The target is a metalloregulator of the ArsR/SmtB family of transcription factors, from Pseudomonadota. The site considered here is made mostly of helices and their adjoining loops, with a short stretch of strand at its edge.

Target sequence: MAENAAQAAAFLKALSHQGRLMILCHLSNGERSVGELEGLLDMRQAAVSQMLARLREEGFVTNRRDGKVIYYRLKDENVSQVIGLLYKLFCEGQPAG

The binder is an antibody Fv with this starting sequence: VH: QVQLVQSGAEVKKPGSSVKVSCKASGYNATIKSMEWVRQAPGQGLEWMGIIYIGFGFIDYNQRFKGRVTITADESTSTAYMELSSLRSEDTAVYYCARPANREISVMVLWGQGTLVTVSS VL: DIVMTQTPLSLSVTPGQPASISCRSSQSLLNEYGINALHWYLQKPGQSPQLLIYEASNRLSGVPDRFSGSGSGTDFTLKISRVEAEDVGVYYCMQELEFPLTFGQGTKLEIK

Predicted complex (target, then binder):
């Protein structure tokens, strides 16, 4: 019981970052490259890459390489369900940049 | 046209802190991101860090070892850079800079610079 | 950190003559779209830096066409076809591929 609460709290704390949540929302529709995300977020590649590295370290995303391009996707269904719920509750109809 | 106006020159003692402000003014002065660059006398340019306001993204050049703090106040369109534990080698002109528009993401608009002199 | 190396560090040019400044990066600056994250700045005496060329070869609006940038990957060049008195100052290349953003050492351009 306490271990599950600690895991859930750590998961939620890792999501408490607006830019990282925006990335996760964009990944809920399929995988994207760093370049696609920089266009979607209007942020430079270095900033997007750093946020993706943190999301991967925290277990929210995984990547694959296709030549020189690295694509990111949500790690698993638990992440997808949480992000989908947050998007419905806060982002639907008024996506912020 | 957006202009970046920085706070005035400061003289500081070693071990103290300095906080430089950078106010965006003029048409469409809302800031989305701000970067800080410094230049020691007779030396080149050194990138210090960046903040993306509203995304919670802040990144610092690690050579400052946690001595730099970058913040912003959207209500006043003002960004701040604070450098703590000042040393004599921190004597420099400190610049704020940001992009002018979405197409060109690099630093286009620069403040006038703030001279910080650290001496005992 | 990506190291940026400029040559020469100082350049003295007769007015009307061409000038060329080289910038080399410790790793490729080419991104996934085939765009080089390399920019050129000029700092005139007593002034803040100003952007001249972005993404290796694009002139910022208002920059005279005597300025041109070229190169790709790790080797880049800024050229001034006819140097004028107003071109004096220090030229910097800067990479924007990854943090920390880094500049070359600067190239001081003087008029003979």
């Amino acid at each position: 019981m306490a271990e599950n609460a600690a895991q859930a709290a750590a998961f939620l704390k890792a999501l408490s970052h607006q830019g990282r949540l925006m990335i996760l929302c964009h990944l809920s529709n399929g995988e994207r490259s760093v370049g696609e995300l920089e266009g979607l977020l209007d942020m430079r590649q270095a900033a997007v890459s750093q946020m993706l590295a943190r999301l991967r370290e925290e277990g929210f995303v995984t990547n694959r390489r296709d030549g020189k391009v690295i694509y990111y996707r949500l790690k698993d269904e638990n992440v997808s369900q949480v992000i989908g719920l947050l998007y419905k509750l806060f982002c639907e109809g008024q996506p912020a940049g | 046209q957006v202009q970046l106006v920085q706070s005035g020159a400061e003289v500081k003692k070693p071990g103290s802190s300095v906080k430089v402000s950078c106010k965006a003014s003029g048409y469409n002065a809302t800031i989305k991101s701000m970067e800080w660059v410094r230049q020691a006398p007779g030396q080149g340019l050194e990138w210090m860090g960046i903040i993306y306001i509203g995304f919670g993204f802040i990144d610092y050049n690690q050579r400052f070892k946690g001595r730099v703090t970058i913040t912003a106040d959207e209500s006043t369109s003002t960004a701040y850079m604070e450098l703590s534990s000042l040393r004599s080698e921190d004597t420099a002109v400190y610049y704020c800079a940001r992009p002018a528009n979405r197409e060109i993401s690099v630093m286009v608009l620069w403040g006038q610079g703030t001279l910080v002199t650290v001496s005992s | 950190d990506i190291v940026m190396t400029q040559t020469p560090l100082s350049l003295s040019v007769t007015p009307g003559q061409p000038a060329s400044i080289s910038c080399r990066s410790s790793q490729s600056l080419l991104n996934e779209y085939g765009i080089n994250a390399l920019h050129w700045y000029l700092q005139k005496p007593g002034q803040s830096p100003q952007l001249l060329i972005y993404e290796a070869s694009n002139r910022l609006s208002g920059v005279p066409d005597r300025f041109s940038g070229s190169g790709s990957g790790t080797d880049f060049t800024l050229k001034i076809s006819r140097v004028e008195a107003e071109d004096v100052g220090v030229y910097y290349c800067m990479q924007e591929l990854e943090f920390p953003l880094t500049f070359g050492q600067g190239t001081k351009l003087e008029i003979k």

Binder residues carry the prefix H: for the heavy chain or L: for the light chain and are numbered sequentially along each chain. Residues without a prefix belong to the target. All structures and effects on binding come from computation, and none has been measured.

Trial 1 swaps L:glutamate 32 to leucine in CDR-L1. The starting design, which serves as the running best, cannot be placed reliably on the target, so its contacts are unknown. Relative to it, the variant is predicted to bind worse. Its placement is also uncertain, leaving the loss unexplained.

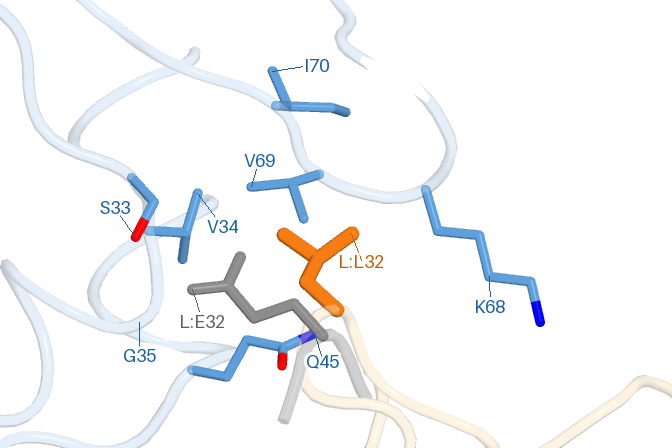
L:glutamate 32 to leucine near target Val34, Gln45 and Lys68, with the old side chain gray, the new one orange and target residues blue. In every panel, a dashed line is a polar contact in that particular model; the text counts only contacts that most of the models share.

Trial 2 swaps H:serine 105 to tryptophan in CDR-H3, replacing a small polar residue of unknown contacts with a large aromatic one. For this variant, the interface is predicted to be weaker. No dependable pose shows where the ring would sit.

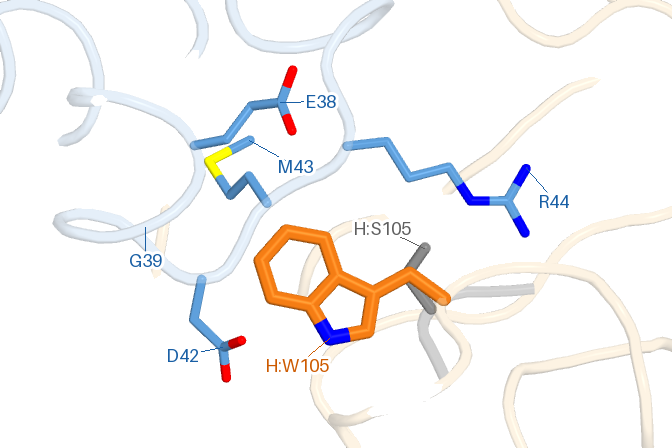
H:serine 105 to tryptophan, with target Glu38, Asp42, Met43 and Arg44.

Trial 3 swaps L:phenylalanine 99 to valine in CDR-L3, where the ring has no assignable partner. As a result, predicted affinity is lost. Valine offers less hydrophobic surface, but the complex is too uncertain to establish a cause.

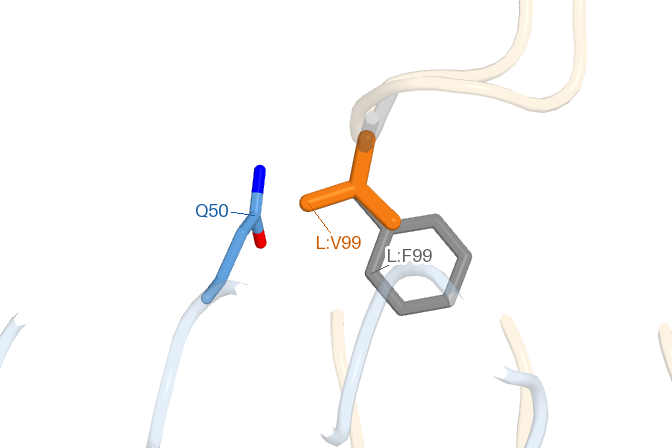
L:phenylalanine 99 to valine near target Gln50, with the old binder laid onto the new pose.

Trial 4 combines H:phenylalanine 55 to leucine in CDR-H2 with L:glutamate 32 to phenylalanine, both at positions without defined contacts. Little effect on affinity is expected. The pose stays unresolved, and neither swap is kept.

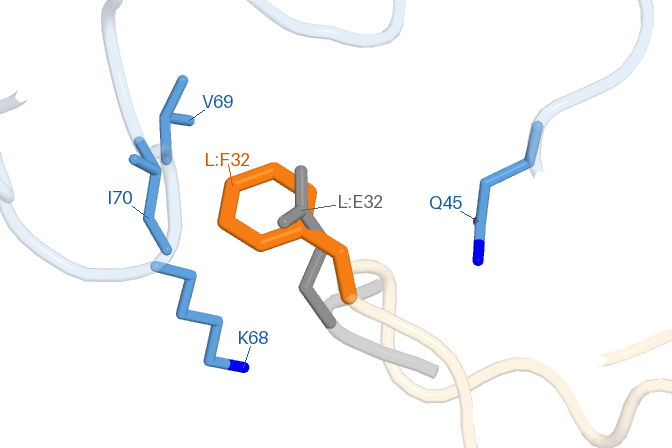
L:glutamate 32 to phenylalanine near target Gln45, Lys68 and Ile70, with the old binder laid onto the new pose.

Trial 5 swaps L:phenylalanine 99 to leucine. Compared with the running best, still the starting design, it is expected to bind worse. No contacts can be trusted, although the valine and leucine results together suggest that a smaller aliphatic group is a poor substitute for this ring.

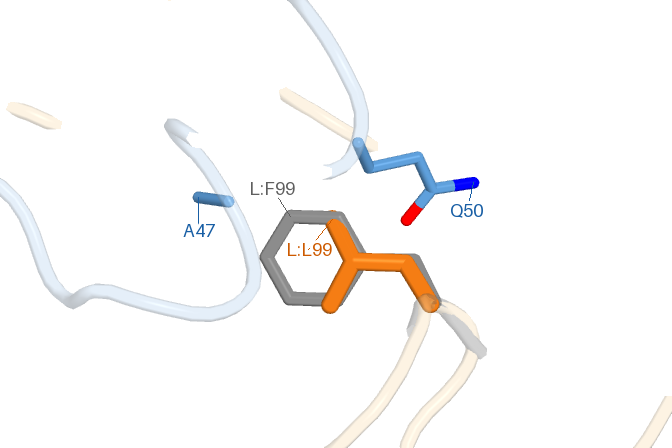
L:phenylalanine 99 to leucine near target Ala47 and Gln50, with the old binder laid onto the new pose.

Trial 6 swaps H:arginine 102 to glutamine in CDR-H3, removing a positive charge with no identified partner. The modelled interface binds about as well as before. Neither version settles on the target, and the arginine stays.

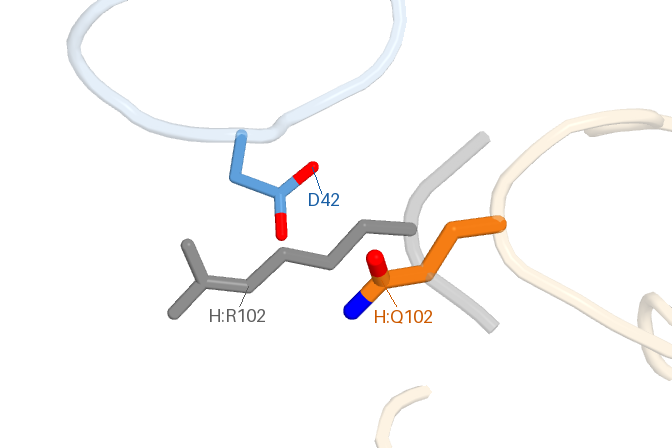
H:arginine 102 to glutamine, with target Asp42.

Trial 7 combines H:serine 105 to lysine with L:glutamate 96 to aspartate in CDR-L3. Neither old residue has known contacts. As a result of the pair, predicted affinity is gained, and this variant becomes the running best. The complex now has a credible pose. H:Lys105 lies against Asp42 and Met43 and makes a backbone hydrogen bond to Arg44, while L:Asp96 rests against Arg44 and forms a salt bridge with it. The pair plausibly complements a loop that presents an acid, a hydrophobic residue and a base in succession, but neither swap can be credited alone.

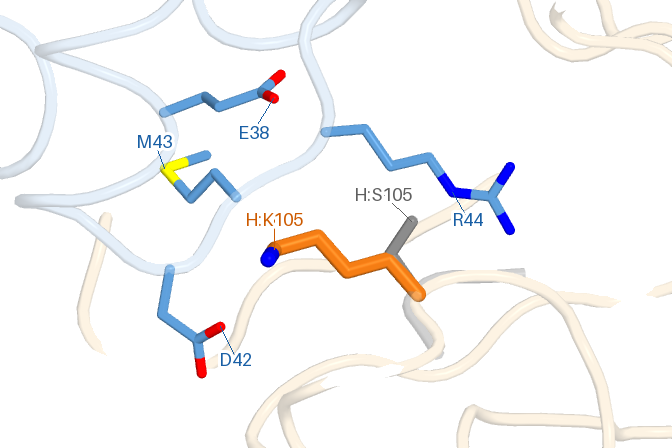
H:serine 105 to lysine, with target Glu38, Asp42, Met43 and Arg44.

Trial 8 swaps H:isoleucine 53 to proline in CDR-H2, where the isoleucine makes no consistent contact with the target. The expected effect on affinity is beneficial, and the swap is kept. The proline only grazes Gln18. Elsewhere, H:Arg102 gains a hydrogen bond to the Gly39 backbone and H:Tyr52 loses contact with Ala47. Because proline restricts the backbone, the benefit may come from shaping the loop.

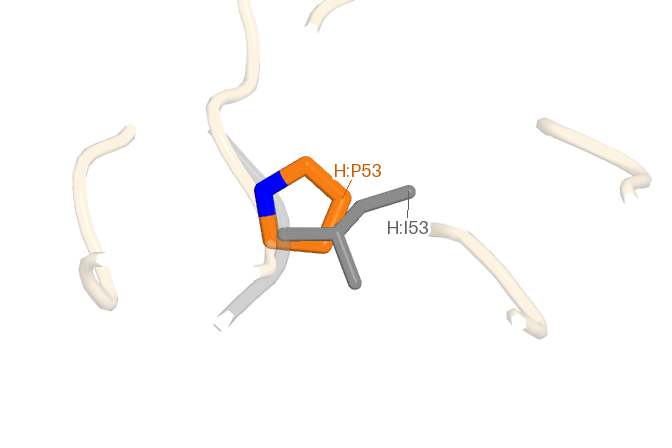
H:isoleucine 53 to proline, with no target residue close enough to be drawn.

Trial 9 swaps H:tyrosine 52 to alanine in CDR-H2. The tyrosine packs against Met43 and hydrogen bonds to the Arg44 backbone. Relative to the running best, the variant is predicted to bind worse. Alanine still touches Met43 but loses the hydrogen bond. The contact of H:Phe57 with Met43 and the bond from H:Arg102 to Gly39 also disappear. New packing by H:Phe55 against Ile23 and Met51, and by H:Lys105 against Arg44, apparently does not compensate.

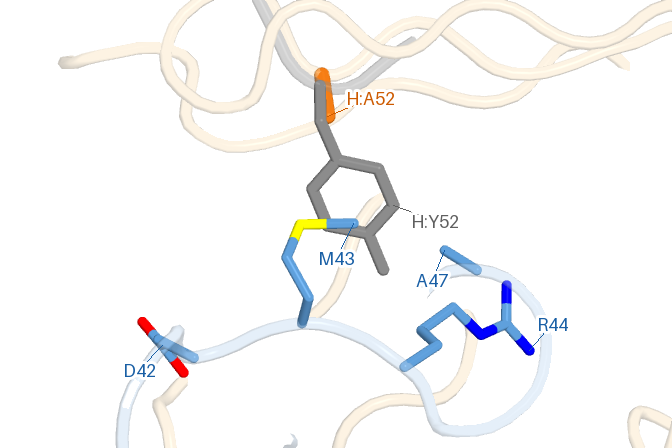
H:tyrosine 52 to alanine, with target Asp42, Met43, Arg44 and Ala47.

Trial 10 swaps H:phenylalanine 57 to glutamine in CDR-H2, where the ring covers Met43, Ala47, Gln50 and Met51. The interface is predicted to bind much the same, and phenylalanine stays. Glutamine keeps both methionine contacts and adds packing and a hydrogen bond with His17. H:Tyr52 regains Ala47, while H:Asp59 loses its hydrogen bond to Gln50. These gains and losses seem to cancel.

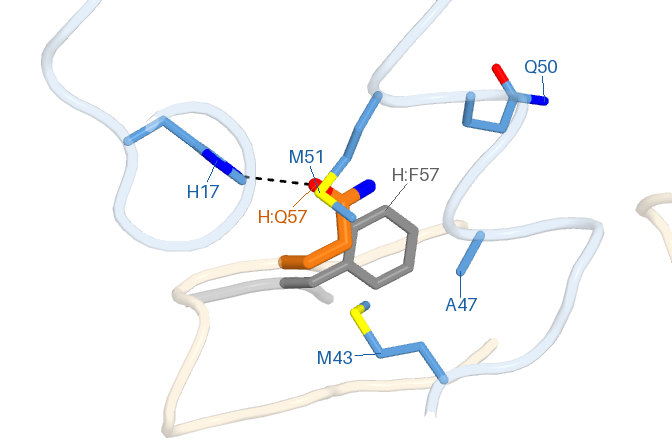
H:phenylalanine 57 to glutamine, with target His17, Met43, Ala47, Gln50 and Met51.

Trial 11 swaps L:phenylalanine 99 to tyrosine. In the running best, this ring sits against Arg44, Ala46 and Ala47. With the added hydroxyl, computed affinity falls. Tyrosine keeps the two alanines but loses Arg44, which now packs against L:Asp96, and H:Arg102 loses its bond to Gly39. As valine and leucine also fare worse in the starting design, this largely nonpolar patch appears to prefer a plain aromatic ring.

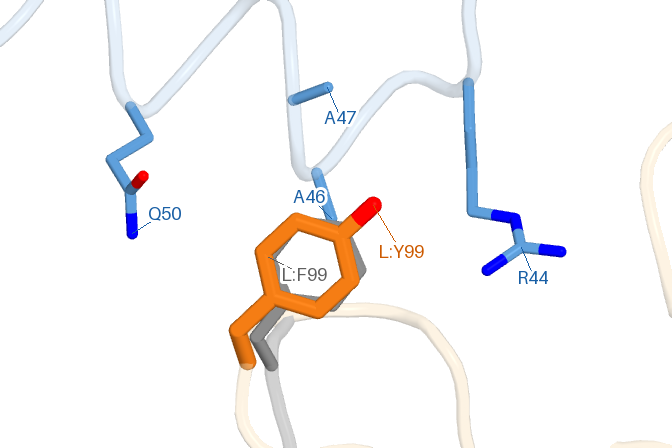
L:phenylalanine 99 to tyrosine, with target Arg44, Ala46, Ala47 and Gln50.

Trial 12 swaps L:leucine 97 to aspartate in CDR-L3, where the leucine only brushes Gln45 and Ala46. No appreciable effect on affinity is expected, and the swap is not kept. Aspartate makes a backbone hydrogen bond to Gln45, while the salt bridge between H:Lys32 and Asp42 gives way to simple packing. One polar contact may offset the other.

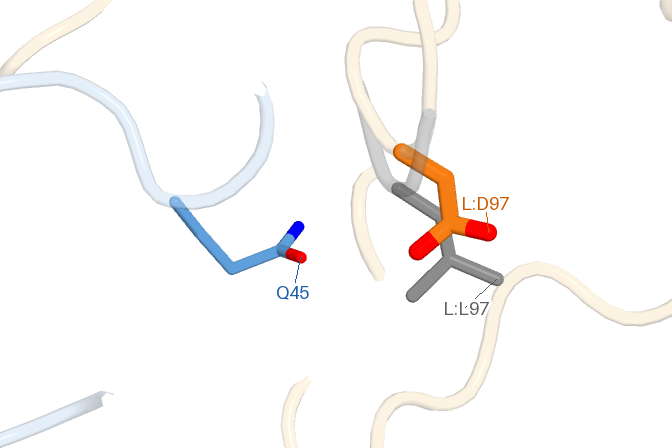
L:leucine 97 to aspartate, with target Gln45.

Trial 13 combines H:glycine 56 to proline with H:phenylalanine 57 to threonine. The glycine makes a backbone hydrogen bond to His17, and the ring covers Met43, Ala47, Gln50 and Met51. Relative to the running best, the variant is expected to bind far worse. Both new residues merely skim His17, and the proline also skims Gln18. H:Phe55 loses its backbone bond to Gly19 and H:Lys105 loses Met43, although H:Phe55 gains Gln18 and H:Tyr52 gains Ala47. Proline lacks a backbone amide hydrogen and threonine is much smaller than the ring, so either or both could be responsible.

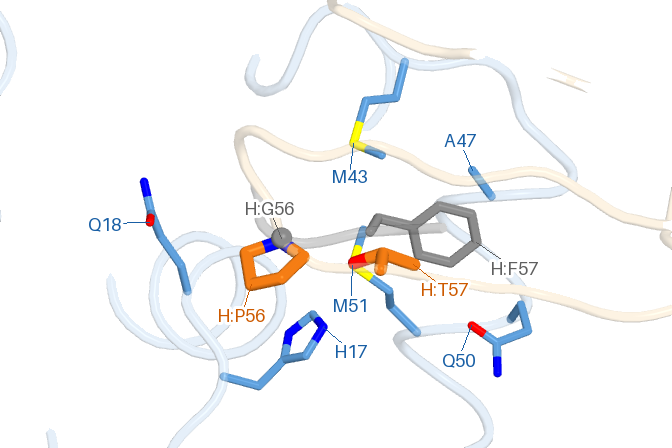
H:glycine 56 to proline and H:phenylalanine 57 to threonine, with target His17, Gln18, Met43 and Met51.

Trial 14 combines H:tyrosine 52 to tryptophan with H:lysine 105 to tyrosine. H:Tyr52 engages Met43 and the Arg44 backbone, and H:Lys105 lies along Glu38, Asp42 and Met43. For this variant, the interface is predicted to be far weaker, and the binder can no longer be placed reliably. Two larger rings may crowd the same target loop, and a positive charge near two acids is removed, but these effects cannot be separated.

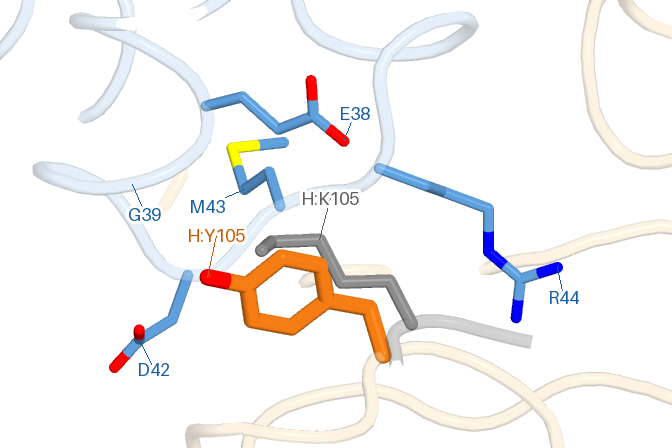
H:lysine 105 to tyrosine, with target Glu38, Asp42, Met43 and Arg44.

Trial 15 swaps H:lysine 105 to glutamate, reversing the charge of the side chain that touches Glu38, Asp42 and Met43. As a result, predicted affinity is lost. The glutamate makes a backbone hydrogen bond to Arg44 but brings its negative charge close to Asp42, so repulsion is a likely cause. The salt bridge from H:Lys32 to Asp42 is reduced to packing, and H:Arg102 releases Gly39. A new backbone bond from H:Gly54 to Gln18 and packing of L:Asp96 against Arg44 seem insufficient in return.

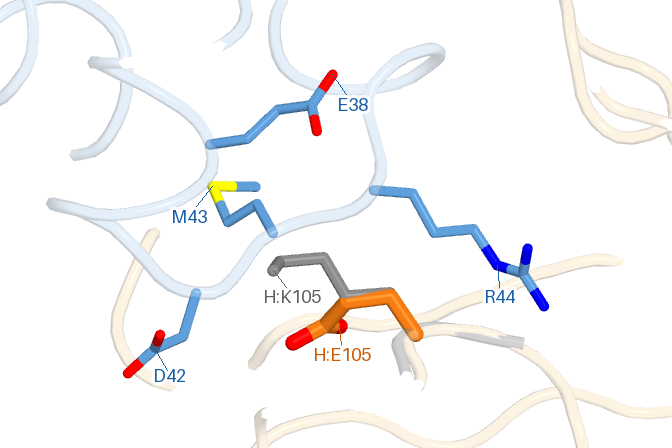
H:lysine 105 to glutamate, with target Glu38, Asp42, Met43 and Arg44.

Trial 16 swaps H:valine 106 to glutamate in CDR-H3, where the valine has only marginal contact with Arg44. The predicted effect on affinity is beneficial, and the swap is carried forward. The glutamate forms a salt bridge with Arg44, which probably accounts for the gain. The same acid thus has opposite effects at adjacent positions, apparently because H:105 faces an aspartate and H:106 an arginine.

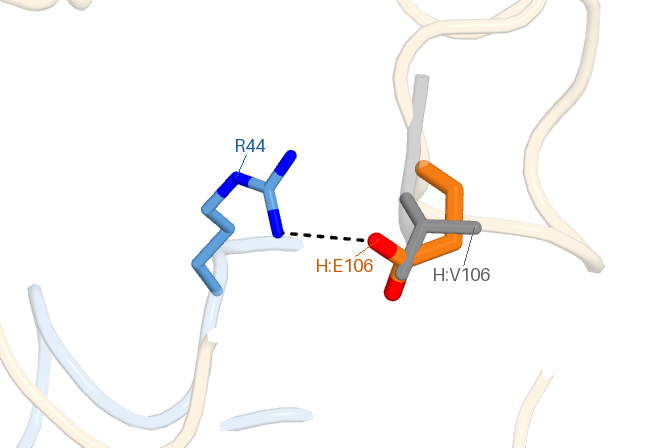
H:valine 106 to glutamate, with target Arg44.

Trial 17 swaps H:phenylalanine 55 to glutamate. The phenylalanine contacts Gly19, Met22, Leu41 and Met43, and its backbone hydrogen bonds to that of Gly19. The variant is predicted to bind better than the running best and replaces it. Glutamate preserves the backbone bond and all the packing except that with Leu41. It gains no new partner, so the contacts do not explain the improvement.

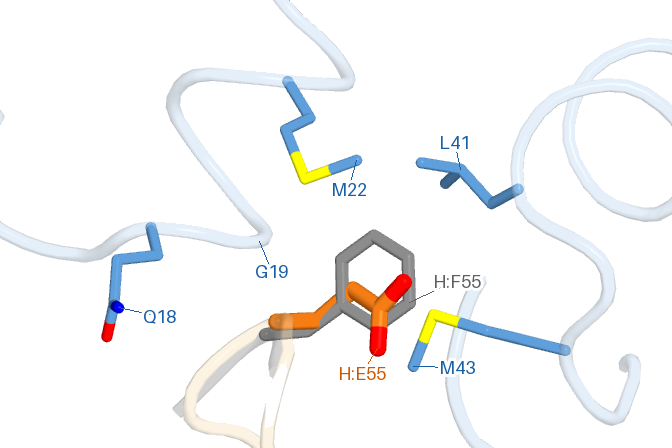
H:phenylalanine 55 to glutamate, with target Gly19, Met22, Leu41 and Met43.

Trial 18 swaps L:glutamate 32 to serine, at a position that now rests against Val34. The modelled interface binds about equally well, and glutamate stays. Serine makes only glancing contact with Val34, Lys68, Val69 and Ile70. Its neighbor L:Tyr33 trades a hydrogen bond to the Gly35 backbone for one to Glu38 and gains packing against Gln45, which may balance the reduced contact.

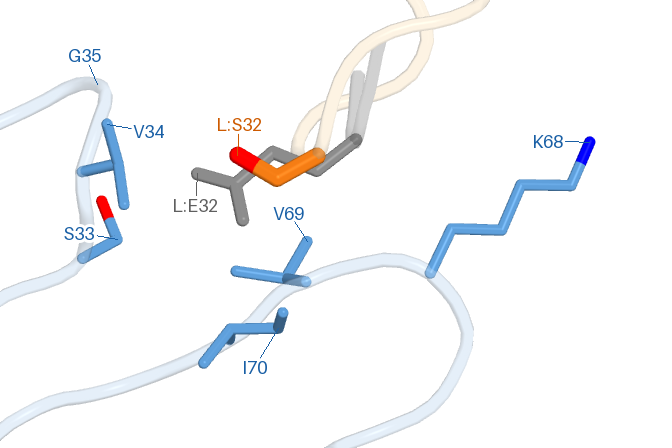
L:glutamate 32 to serine, with target Val34, Lys68, Val69 and Ile70.

The best design overall is that of trial 17, which has a confidently modelled interface and is predicted to bind far better than the start. It carries H:isoleucine 53 to proline, H:phenylalanine 55 to glutamate, H:serine 105 to lysine, H:valine 106 to glutamate and L:glutamate 96 to aspartate.

Final sequence: VH: QVQLVQSGAEVKKPGSSVKVSCKASGYNATIKSMEWVRQAPGQGLEWMGIIYPGEGFIDYNQRFKGRVTITADESTSTAYMELSSLRSEDTAVYYCARPANREIKEMVLWGQGTLVTVSS VL: DIVMTQTPLSLSVTPGQPASISCRSSQSLLNEYGINALHWYLQKPGQSPQLLIYEASNRLSGVPDRFSGSGSGTDFTLKISRVEAEDVGVYYCMQDLEFPLTFGQGTKLEIK

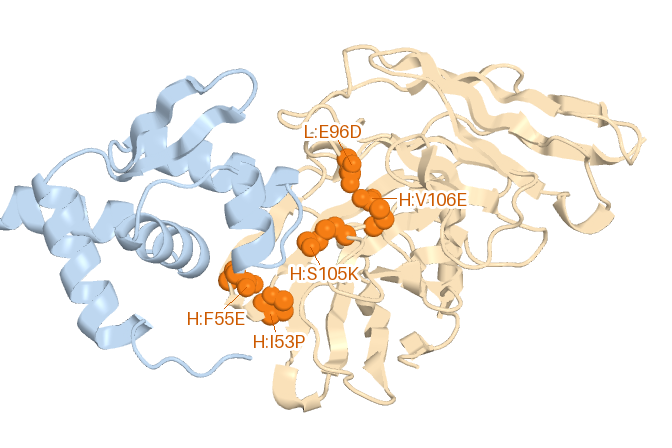
The whole final complex, with the target pale blue, the binder pale orange and side chains that differ from the start as orange spheres.

The predictions favor a binder that matches the target loop from Asp42 to Arg44 residue by residue. Arg44 takes acidic partners, with salt bridges from H:Glu35, H:Glu106 and L:Asp96. Asp42 takes basic ones, with salt bridges from H:Arg102 and H:Lys105 and packing from H:Lys32. Between them, Met43 is covered by H:Tyr52, H:Glu55, H:Phe57 and H:Lys105.

Around this core, the predictions favor tyrosine at H:52 for its bond to the Arg44 backbone, and phenylalanine at L:99 against Arg44, Ala46 and Ala47. CDR-H2 does best with proline at H:53, glutamate at H:55 and glycine at H:56, the last two bonding through their backbones to Gly19 and His17. H:57 accepts phenylalanine or glutamine, both of which reach Met43 and Met51. At the rim, serine at L:32 and aspartate at L:97 are tolerated without benefit.

The predictions disfavor an acid or tryptophan at H:105, alanine at H:52, leucine at L:32, and valine, leucine or tyrosine at L:99. The largest predicted losses come from two paired changes: proline at H:56 with threonine at H:57, and tryptophan at H:52 with tyrosine at H:105.